# Nanobody design against a Mucilaginibacter MmcQ/YjbR protein

The target is an MmcQ/YjbR family DNA-binding protein from Mucilaginibacter.

Target sequence: MHTNTLIYLQYIRDIISAMPGTREGICYGTEGFYVQKKLLARMKEDGETLVIHTKTRETWMDIDPETFFITDHYLNSDYILVTLARVQPEDLKKLLGDAWLARAPKTLLKQYLG

Starting nanobody, numbered sequentially along the chain: QVQLQESGGGLVQAGGSLRLSCAASGSIFSVNVQGWYRQAPGKEREFVAGITSDGDLLYADSVKGRFTISRDNAKNTVYLQMNSLKPEDTAVYYCAVVDFLPVLLSGVRGKKSVYWGQGTQVTVSS

The predicted pose of the binder on its target:
């Protein structure tokens, strides 16, 4: 595994593990991050691109298409690809936090608010 | 710092309606839940309704179907429409913003930062 990939994974892990109900696992042969059964994000095989669930991918792609993009595989999905070497830390935190809010079961979110 | 200003509380007969408003000012982290809690005399403060930063709506089971939360992003204002009010809805209602910043900065795991309004009294007479 590339040295930068391990640094990226640890950074993502630190953000995601702070949110309730999260876990790590293997998704299509690479590291995936979940809330319970739902995928939040996964590392691409290149170790430099993160796939993240988002409801607002067009906004992100309009802002910075070199960092935030899709390929044809993701056209009919709610995922965006993020170049980890380019993404600003605050943008990555927002994407991961919004992914958790969007995918967390409502019972988990109510319990956390409770 | 976040400042919250509530309005719209009052006295109403059972079956009636009230609309609460909460204007927020200051910096809110972009990952948050805005909403309402309530506290009846002698009881713990409880969650009533919330709206997530990405637009999902949440309701306590006790108010589902009777209360509606909405948000005007241009005014940074959250509304709680309370219909079919019952005497057990009597409480001080607090506007709240649950800020996920401490969690997202990895400073304190599992903790949330909550900003509270001063509260507005809702009294439902039988």
């Amino acid at each position: 595994m590339h040295t930068n990939t391990l640094i990226y994974l640890q950074y993502i892990r630190d953000i995601i593990s702070a949110m309730p109900g999260t876990r790590e696992g293997i998704c299509y042969g690479t590291e995936g991050f979940y809330v319970q059964k739902k995928l939040l994000a996964r590392m691409k095989e290149d170790g430099e691109t993160l796939v993240i669930h988002t409801k607002t991918r067009e906004t992100w792609m309009d802002i910075d298409p070199e960092t935030f993009f899709i390929t044809d595989h993701y056209l009919n999905s709610d995922y965006i690809l993020v170049t980890l070497a380019r993404v600003q830390p605050e943008d990555l935190k927002k994407l991961l936090g919004d992914a958790w809010l969007a995918r967390a079961p409502k019972t988990l979110l109510k319990q956390y608010l409770g | 710092q976040v400042q919250l200003q509530e309005s719209g509380g009052g006295l109403v007969q059972a079956g009636g309606s009230l609309r609460l408003s909460c204007a927020a000012s200051g910096s809110i982290f972009s990952v948050n839940v805005q909403g309402w809690y309530r506290q009846a005399p002698g009881k713990e403060r409880e969650f009533v309704a919330g709206i997530t930063s990405d637009g999902d709506l949440l309701y306590a089971d006790s108010v589902k179907g009777r209360f509606t939360i909405s948000r005007d992003n241009a005014k940074n204002t959250v509304y709680l429409q309370m219909n079919s009010l019952k005497p057990e809805d009597t409480a001080v209602y607090y506007c709240a913003v649950v800020d996920f910043l401490p969690v997202l900065l990895s400073g304190v795991r599992g903790k949330k930062s909550v900003y509270w309004g001063q509260g507005t009294q809702v009294t439902v007479s039988s």

All structures and outcomes here come from computation, and no affinity has been measured.

## 1. Val33→Ala/Phe100→Trp/Leu104→Tyr

In the starting binder, the first baseline, Val33 of CDR1 rests on target Leu113. In CDR3, Phe100 sits against target Trp100, Leu101 and Tyr112, and Leu104 against target Ile15.

The variant is predicted to weaken binding and is dropped. It cannot be placed reliably on the target, so its contacts are unknown. Shrinking one hydrophobic side chain while enlarging two others may spoil the fit, but no single edit can be blamed.

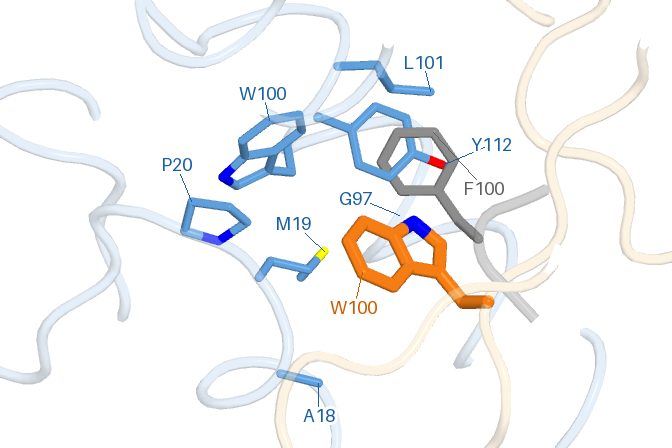
Phe100→Trp near target Trp100, Leu101 and Tyr112, with the old side chain gray, the new one orange and target residues blue. Dashes in these pictures mark polar contacts in a single prediction; the description keeps to bonds found in a majority of the models.

## 2. Tyr59→Gly/Lys111→Gly

Tyr59 in CDR2 hydrogen-bonds through its backbone to target Lys110, while Lys111 in CDR3 only grazes target Tyr112.

Expected affinity is essentially unchanged, and the baseline stays. Gly59 keeps the bond, which needs no side chain, and the Gly111 backbone bonds to target Tyr112. Neither original side chain seems to contribute much.

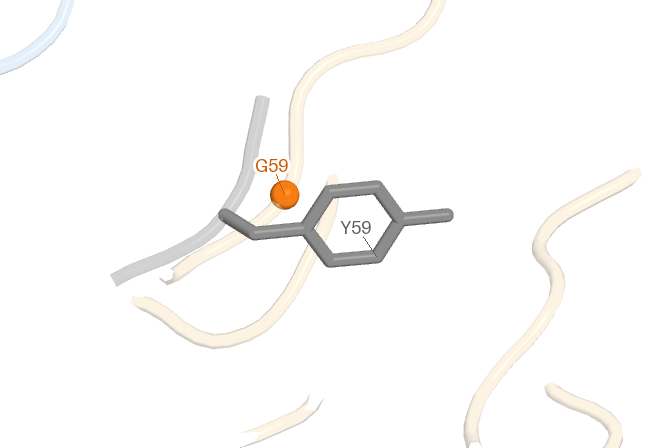
Tyr59→Gly, with no target residue near enough to draw.

## 3. Leu57→Val/Phe100→Tyr

Leu57 in CDR2 brushes target Lys106. Binder Phe100 lies on the hydrophobic patch of target Trp100, Leu101 and Tyr112.

This pair is expected to reduce affinity, so it is discarded. Val57 gains a backbone hydrogen bond to target Lys106, but Tyr100 retains only target Tyr112. Binder Asp54 also loses its salt bridge to target Lys55, and Val103 leaves target Ala18. The added hydroxyl may suit this nonpolar patch poorly, although its effect is not isolated.

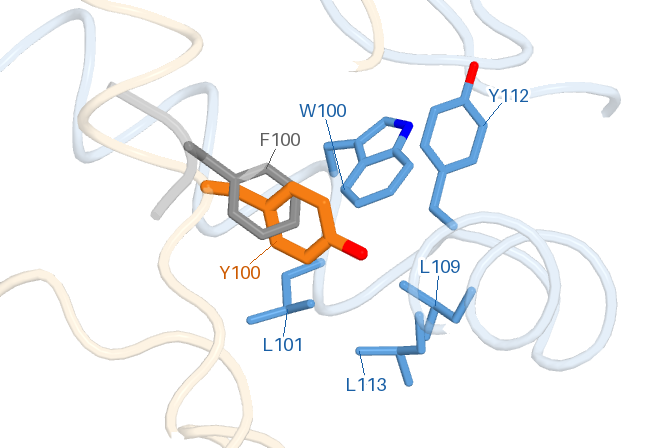
Phe100→Tyr beside target Trp100, Leu101, Tyr112 and Leu113.

## 4. Tyr59→Leu/Leu104→Val

Binder Tyr59 offers its backbone to target Lys110, and Leu104 touches target Ile15.

Predicted binding holds level, and neither edit is kept. Leu59 preserves the hydrogen bond, whereas the shorter Val104 finds no consistent partner. The Ile15 contact therefore appears dispensable.

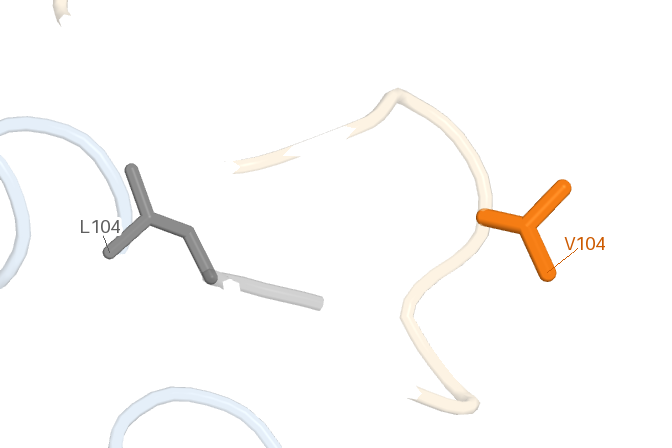
Leu104→Val, with the old binder overlaid on the new pose and no target residue within drawing range.

## 5. Val98→Ile/Leu104→Phe/Arg109→Tyr

Within CDR3, Val98 contacts target Leu113, Leu104 contacts target Ile15, and Arg109 hydrogen-bonds to target Ser17.

No real change in affinity is expected, and the baseline stands. Ile98 stays on Leu113, Phe104 moves to target Lys93, and Tyr109 only skims target Ser17, Ala18 and Pro20. Binder Ser53 picks up a hydrogen bond to target Asp98. The loop seems to exchange contacts without finding a better seat.

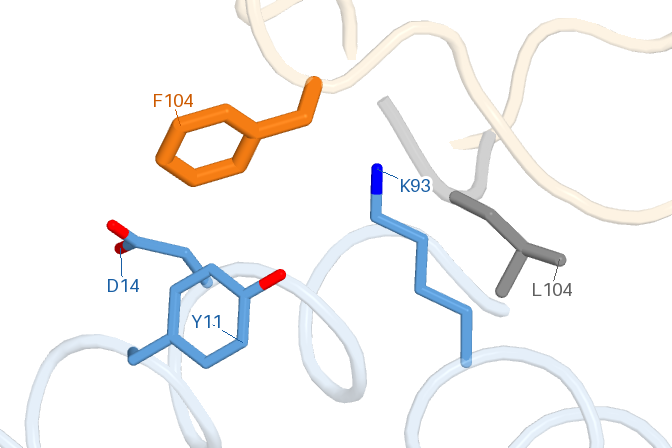
Leu104→Phe near target Tyr11, Asp14 and Lys93, with the old binder overlaid on the new pose.

## 6. Asp54→Ser/Lys112→Arg

Asp54 in CDR2 forms a salt bridge with target Lys55. Lys112 in CDR3 lies against target Tyr112 and hydrogen-bonds to its backbone.

Together the edits are predicted to strengthen binding, and this variant becomes the baseline. Ser54 settles against target Asp98 and Ala102, and neighboring Ser53 bonds to Asp98. Arg112 packs against both target Tyr112 and Leu113 and bonds to their backbones. Binder Leu104 reaches target Met19 and the Gly110 backbone bonds to target Tyr112, while Arg109 releases target Ser17.

Removing a negative charge may let CDR2 approach the acidic Asp98, and arginine's broad guanidinium group can serve several backbone carbonyls. Either edit could account for the gain.

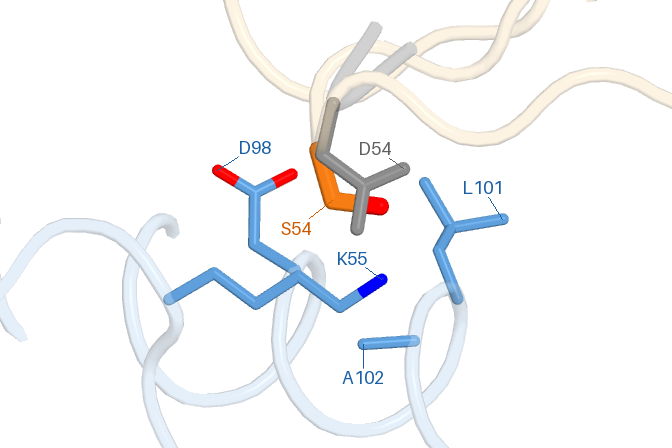
Asp54→Ser among target Lys55, Asp98, Leu101 and Ala102.

## 7. Ser53→Phe/Leu104→Tyr

Ser53 in CDR2 hydrogen-bonds to target Asp98, and binder Leu104 now rests on target Met19.

The variant is predicted to bind about as well as the baseline and is not adopted. The pose shifts: Phe53 meets target Trp60 and Lys94, the Ser54 backbone bonds to target Asp98, and Tyr104 has no stable contact. Binder Val31 loses target Lys94 and Gly97, so gains and losses may cancel. Tolerance of Tyr104 here hints that variant 1 suffered from its other edits.

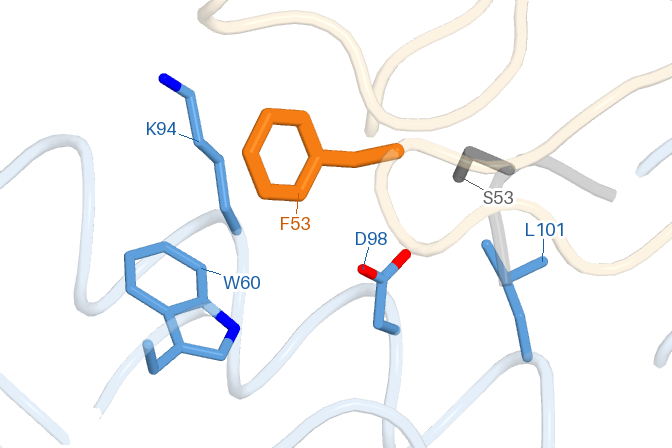
Ser53→Phe near target Trp60, Lys94, Asp98 and Leu101.

## 8. Ser30→Tyr/Leu58→Trp/Val103→Leu

Ser30 in CDR1 touches target Lys94 and bonds to it through the binder backbone. Leu58 in CDR2 lies on target Lys106 and Leu109, and Val103 in CDR3 on target Ala18.

Weaker binding is predicted, and the edits are dropped. Each larger residue reaches further: Tyr30 to target Glu90 and Lys93, Trp58 to target Lys110, and Leu103 to target Met19. However, the backbone bonds from binder positions 30, 59 and 110 disappear, as does Leu105's contact with target Lys93. The extra bulk may hold the binder's main chain away from the target.

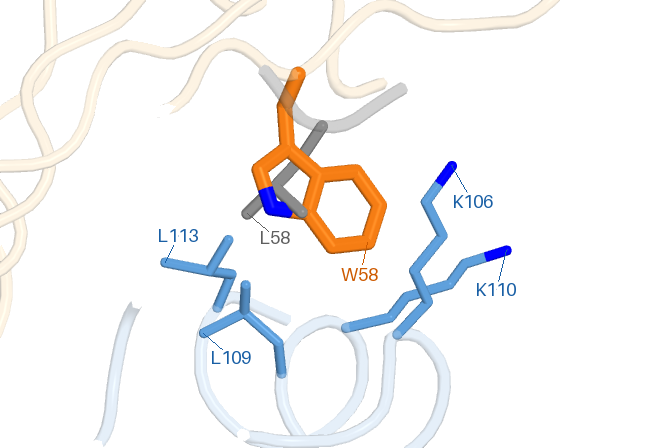
Leu58→Trp against target Lys106, Leu109, Lys110 and Leu113.

## 9. Leu105→Gly/Gly107→Glu

In CDR3, Leu105 leans on target Lys93, and Gly107 makes glancing contact with target Ala18.

Expected affinity stays about the same, as does the baseline. Neither new residue engages the target consistently. Binder Leu104 moves from target Met19 to Tyr11 and Lys93, perhaps covering for the missing leucine.

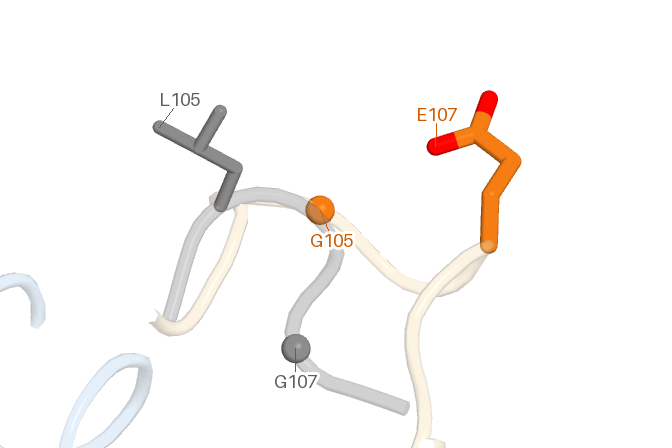
Leu105→Gly/Gly107→Glu, with the old binder overlaid on the new pose and no target residue close enough to show.

## 10. Val31→Arg/Leu104→Ile/Arg109→Gln

Val31 in CDR1 fits against target Lys94, Gly97 and Leu101. Binder Leu104 touches target Met19, and Arg109 touches target Ala18.

This combination is expected to reduce affinity sharply and is rejected. Arg31 makes only a backbone bond to Lys94, Ile104 shifts to target Asp14, and Gln109 remains on Ala18. Binder Val103, Leu105 and Gly110 lose their contacts with target Ala18, Lys93 and Tyr112, respectively. A long, positive side chain probably fits badly in a close-packed site beside a lysine, though the CDR3 edits may also contribute.

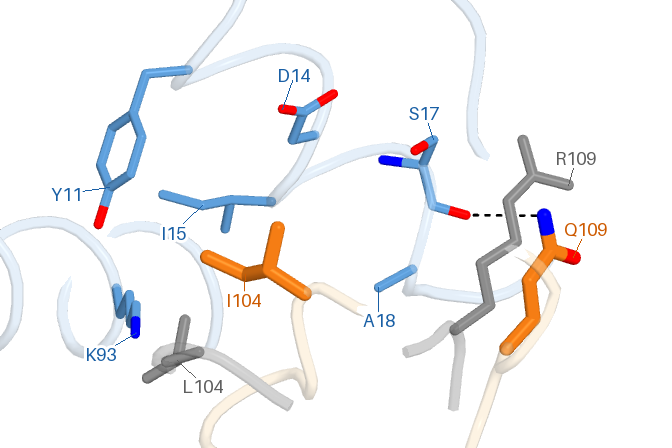
Leu104→Ile/Arg109→Gln near target Asp14, Ile15, Ser17 and Ala18, with the old binder overlaid on the new pose.

## 11. Ile28→Leu/Val103→Thr

Ile28 in CDR1 has no regular target partner, while binder Val103 touches target Ala18.

The edits leave predicted binding much as it was and are not retained. Neither Leu28 nor the more polar Thr103 holds a contact, suggesting that packing on Ala18 matters little.

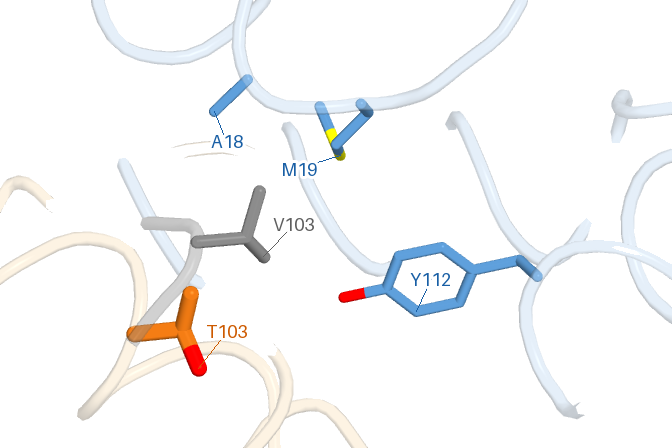
Val103→Thr near target Ala18, Met19 and Tyr112.

## 12. Val31→Pro/Pro102→Leu/Lys111→Asp

Binder Val31 contacts target Lys94, Gly97 and Leu101. In CDR3, Pro102 has no lasting contact, and the Lys111 backbone bonds to target Tyr112.

The variant is expected to enhance affinity and takes over as the baseline. Pro31 keeps Lys94 and Gly97, while Leu102 and Asp111 make no steady contacts. Their neighbors rearrange: binder Phe100 gains target Leu113, Val103 trades target Ala18 for Tyr112, and Leu104 gains target Trp100. Binder Gly110 loses its bond to target Tyr112, and Asp61 its salt bridge to target Lys110.

Proline may stiffen CDR1, while removing one from CDR3 may let that loop settle onto the hydrophobic patch. The individual contributions cannot be separated.

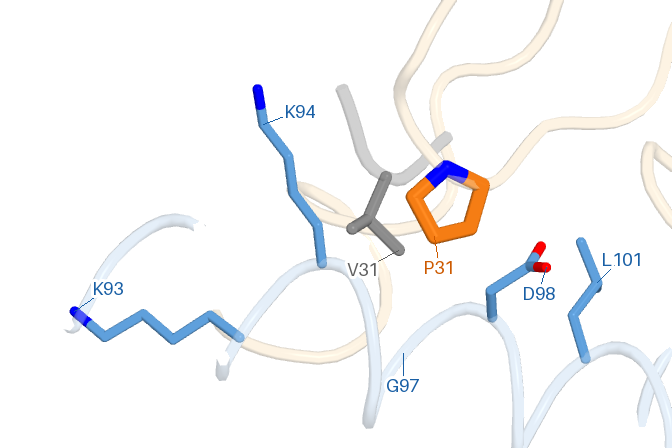
Val31→Pro beside target Lys94, Gly97, Asp98 and Leu101.

## 13. Phe100→Met/Arg109→Ile

Binder Phe100 now spans target Trp100, Leu101, Leu109, Tyr112 and Leu113. Binder Arg109 hydrogen-bonds to the backbone of target Leu113.

Stronger binding is predicted, and both edits enter the baseline. Met100 touches only target Leu101 and Leu113, and Ile109 also packs against Leu113. Binder Phe29 gains target Asp91, Leu104 gains target Pro20 but leaves Gly97, and the Asp61 salt bridge to target Lys110 returns. Flexible, nonpolar methionine may let the surrounding loops seat better despite its smaller footprint.

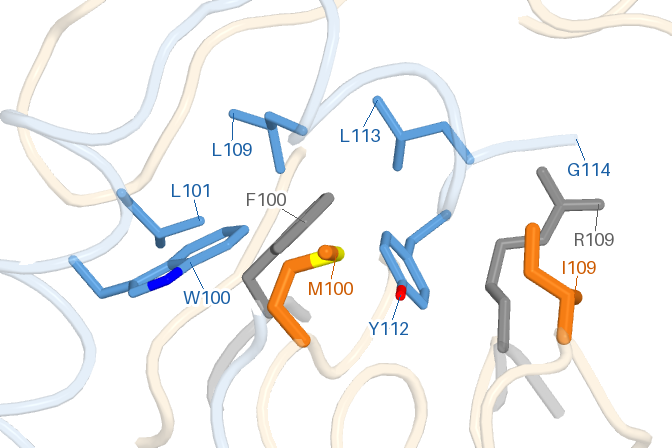
Phe100→Met/Arg109→Ile near target Trp100, Leu101, Tyr112 and Leu113.

## 14. Tyr59→Asn/Ile109→Arg

The backbone of binder Tyr59 bonds to target Lys110, and Ile109 rests on target Leu113.

Affinity is expected to remain similar, so the baseline is retained. Both interactions survive, while binder Phe29 moves from target Asp91 and Lys94 toward Thr59 and Ile63. Restoring arginine has no evident cost, which points to Met100 as the likelier source of the previous gain, although the accompanying edit leaves some doubt.

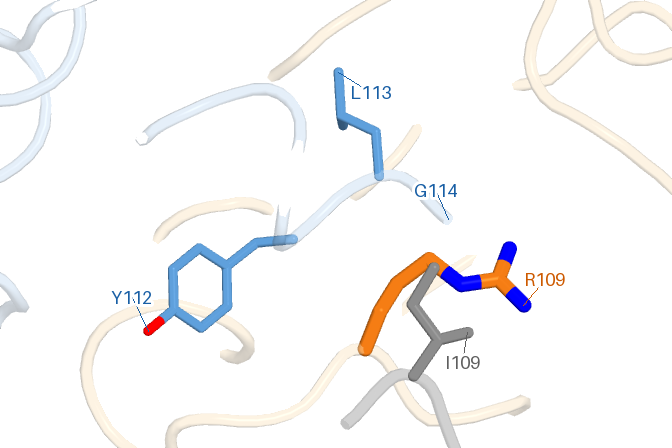
Ile109→Arg beside target Tyr112, Leu113 and Gly114.

## 15. Ser30→Gly/Leu104→Ile

Binder Ser30 lightly touches target Lys94. Leu104 nestles among target Met19, Pro20, Trp100 and Tyr112.

The pair is predicted to weaken binding greatly and is discarded. Gly30 grazes target Lys94 and Asp98, while Ile104 keeps Met19 and Trp100 but exchanges the others for target Ala18. Binder Phe29 loses target Asp91 and its backbone bond to Lys94, and Thr52 leaves target Leu101. Glycine may loosen CDR1, though the altered CDR3 packing could also matter.

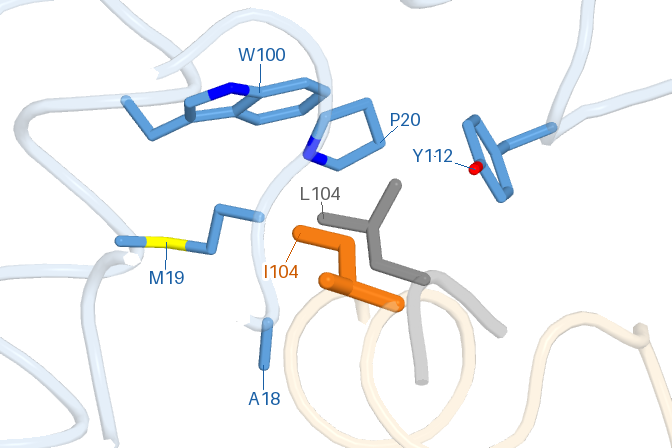
Leu104→Ile among target Ala18, Met19, Pro20, Trp100 and Tyr112.

## 16. Leu104→Ile/Ser106→Thr

Binder Leu104 again starts against target Met19, Pro20, Trp100 and Tyr112. Ser106 in CDR3 has no consistent partner.

Predicted binding is effectively unchanged, and the baseline remains. Ile104 holds Pro20, Trp100 and Tyr112, binder Leu101 picks up target Met19, and Thr106 stays uninvolved. Isoleucine is thus tolerable here, making Gly30, alone or combined with it, the likelier cause of the loss in variant 15.

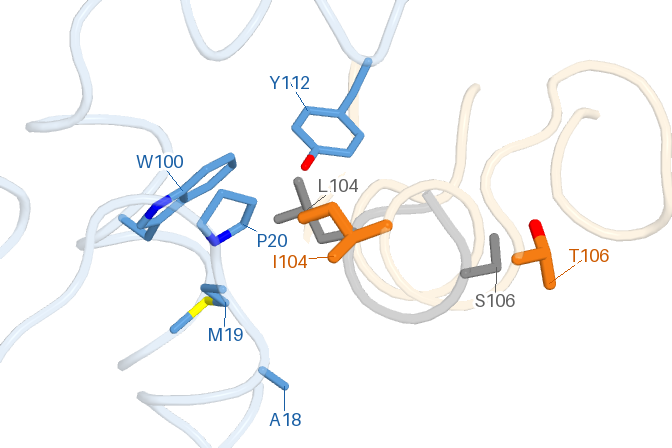
Leu104→Ile/Ser106→Thr near target Met19, Pro20, Trp100 and Tyr112.

## The best design and what the target favors

Variant 13 is the best overall, carrying Val31→Pro/Asp54→Ser/Phe100→Met/Pro102→Leu/Arg109→Ile/Lys111→Asp/Lys112→Arg. Its interface is modelled with confidence, and it is predicted to bind far more strongly than the starting nanobody.

Final sequence: QVQLQESGGGLVQAGGSLRLSCAASGSIFSPNVQGWYRQAPGKEREFVAGITSSGDLLYADSVKGRFTISRDNAKNTVYLQMNSLKPEDTAVYYCAVVDMLLVLLSGVIGDRSVYWGQGTQVTVSS

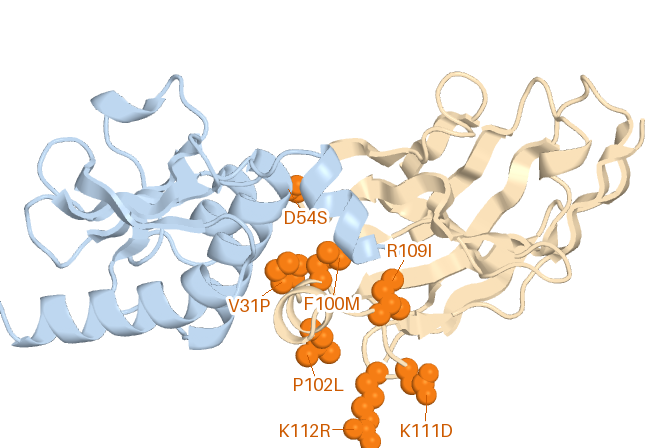
The final complex, with the target pale blue, the binder pale orange and side chains that differ from the start as orange spheres.

The predictions favor nonpolar coverage of the target's C-terminal helices. Target Leu113 is the hub, surrounded by binder Val33, framework Tyr37 and Phe47, Met100 and Ile109, with Tyr37 also bonding to its backbone. Binder Thr52 and Met100 cover target Leu101, while Val103 and Leu104 cover target Tyr112. Position 100 does best with methionine, and both variants with larger aromatics there fare worse. Leucine or isoleucine at 104 suits the patch around target Pro20 and Trp100.

At the edges, the models favor a close approach. In CDR1, Phe29 and a compact Pro31 sit against target Lys94. In CDR2, small, neutral Ser53 and Ser54 meet target Asp98, and the backbones of residues 57 and 59 bond to target Lys106 and Lys110, with Leu58 packed between. Binder Asp56 and Asp61 pair with target Lys55 and Lys110. Position 59 accepts varied side chains, and 109 accepts arginine as well as isoleucine.

The predictions argue against glycine at binder position 30, arginine at 31, tyrosine or tryptophan at 100, and enlarging 30, 58 and 103 together. Each was tested only alongside other edits, so these cautions remain inferences.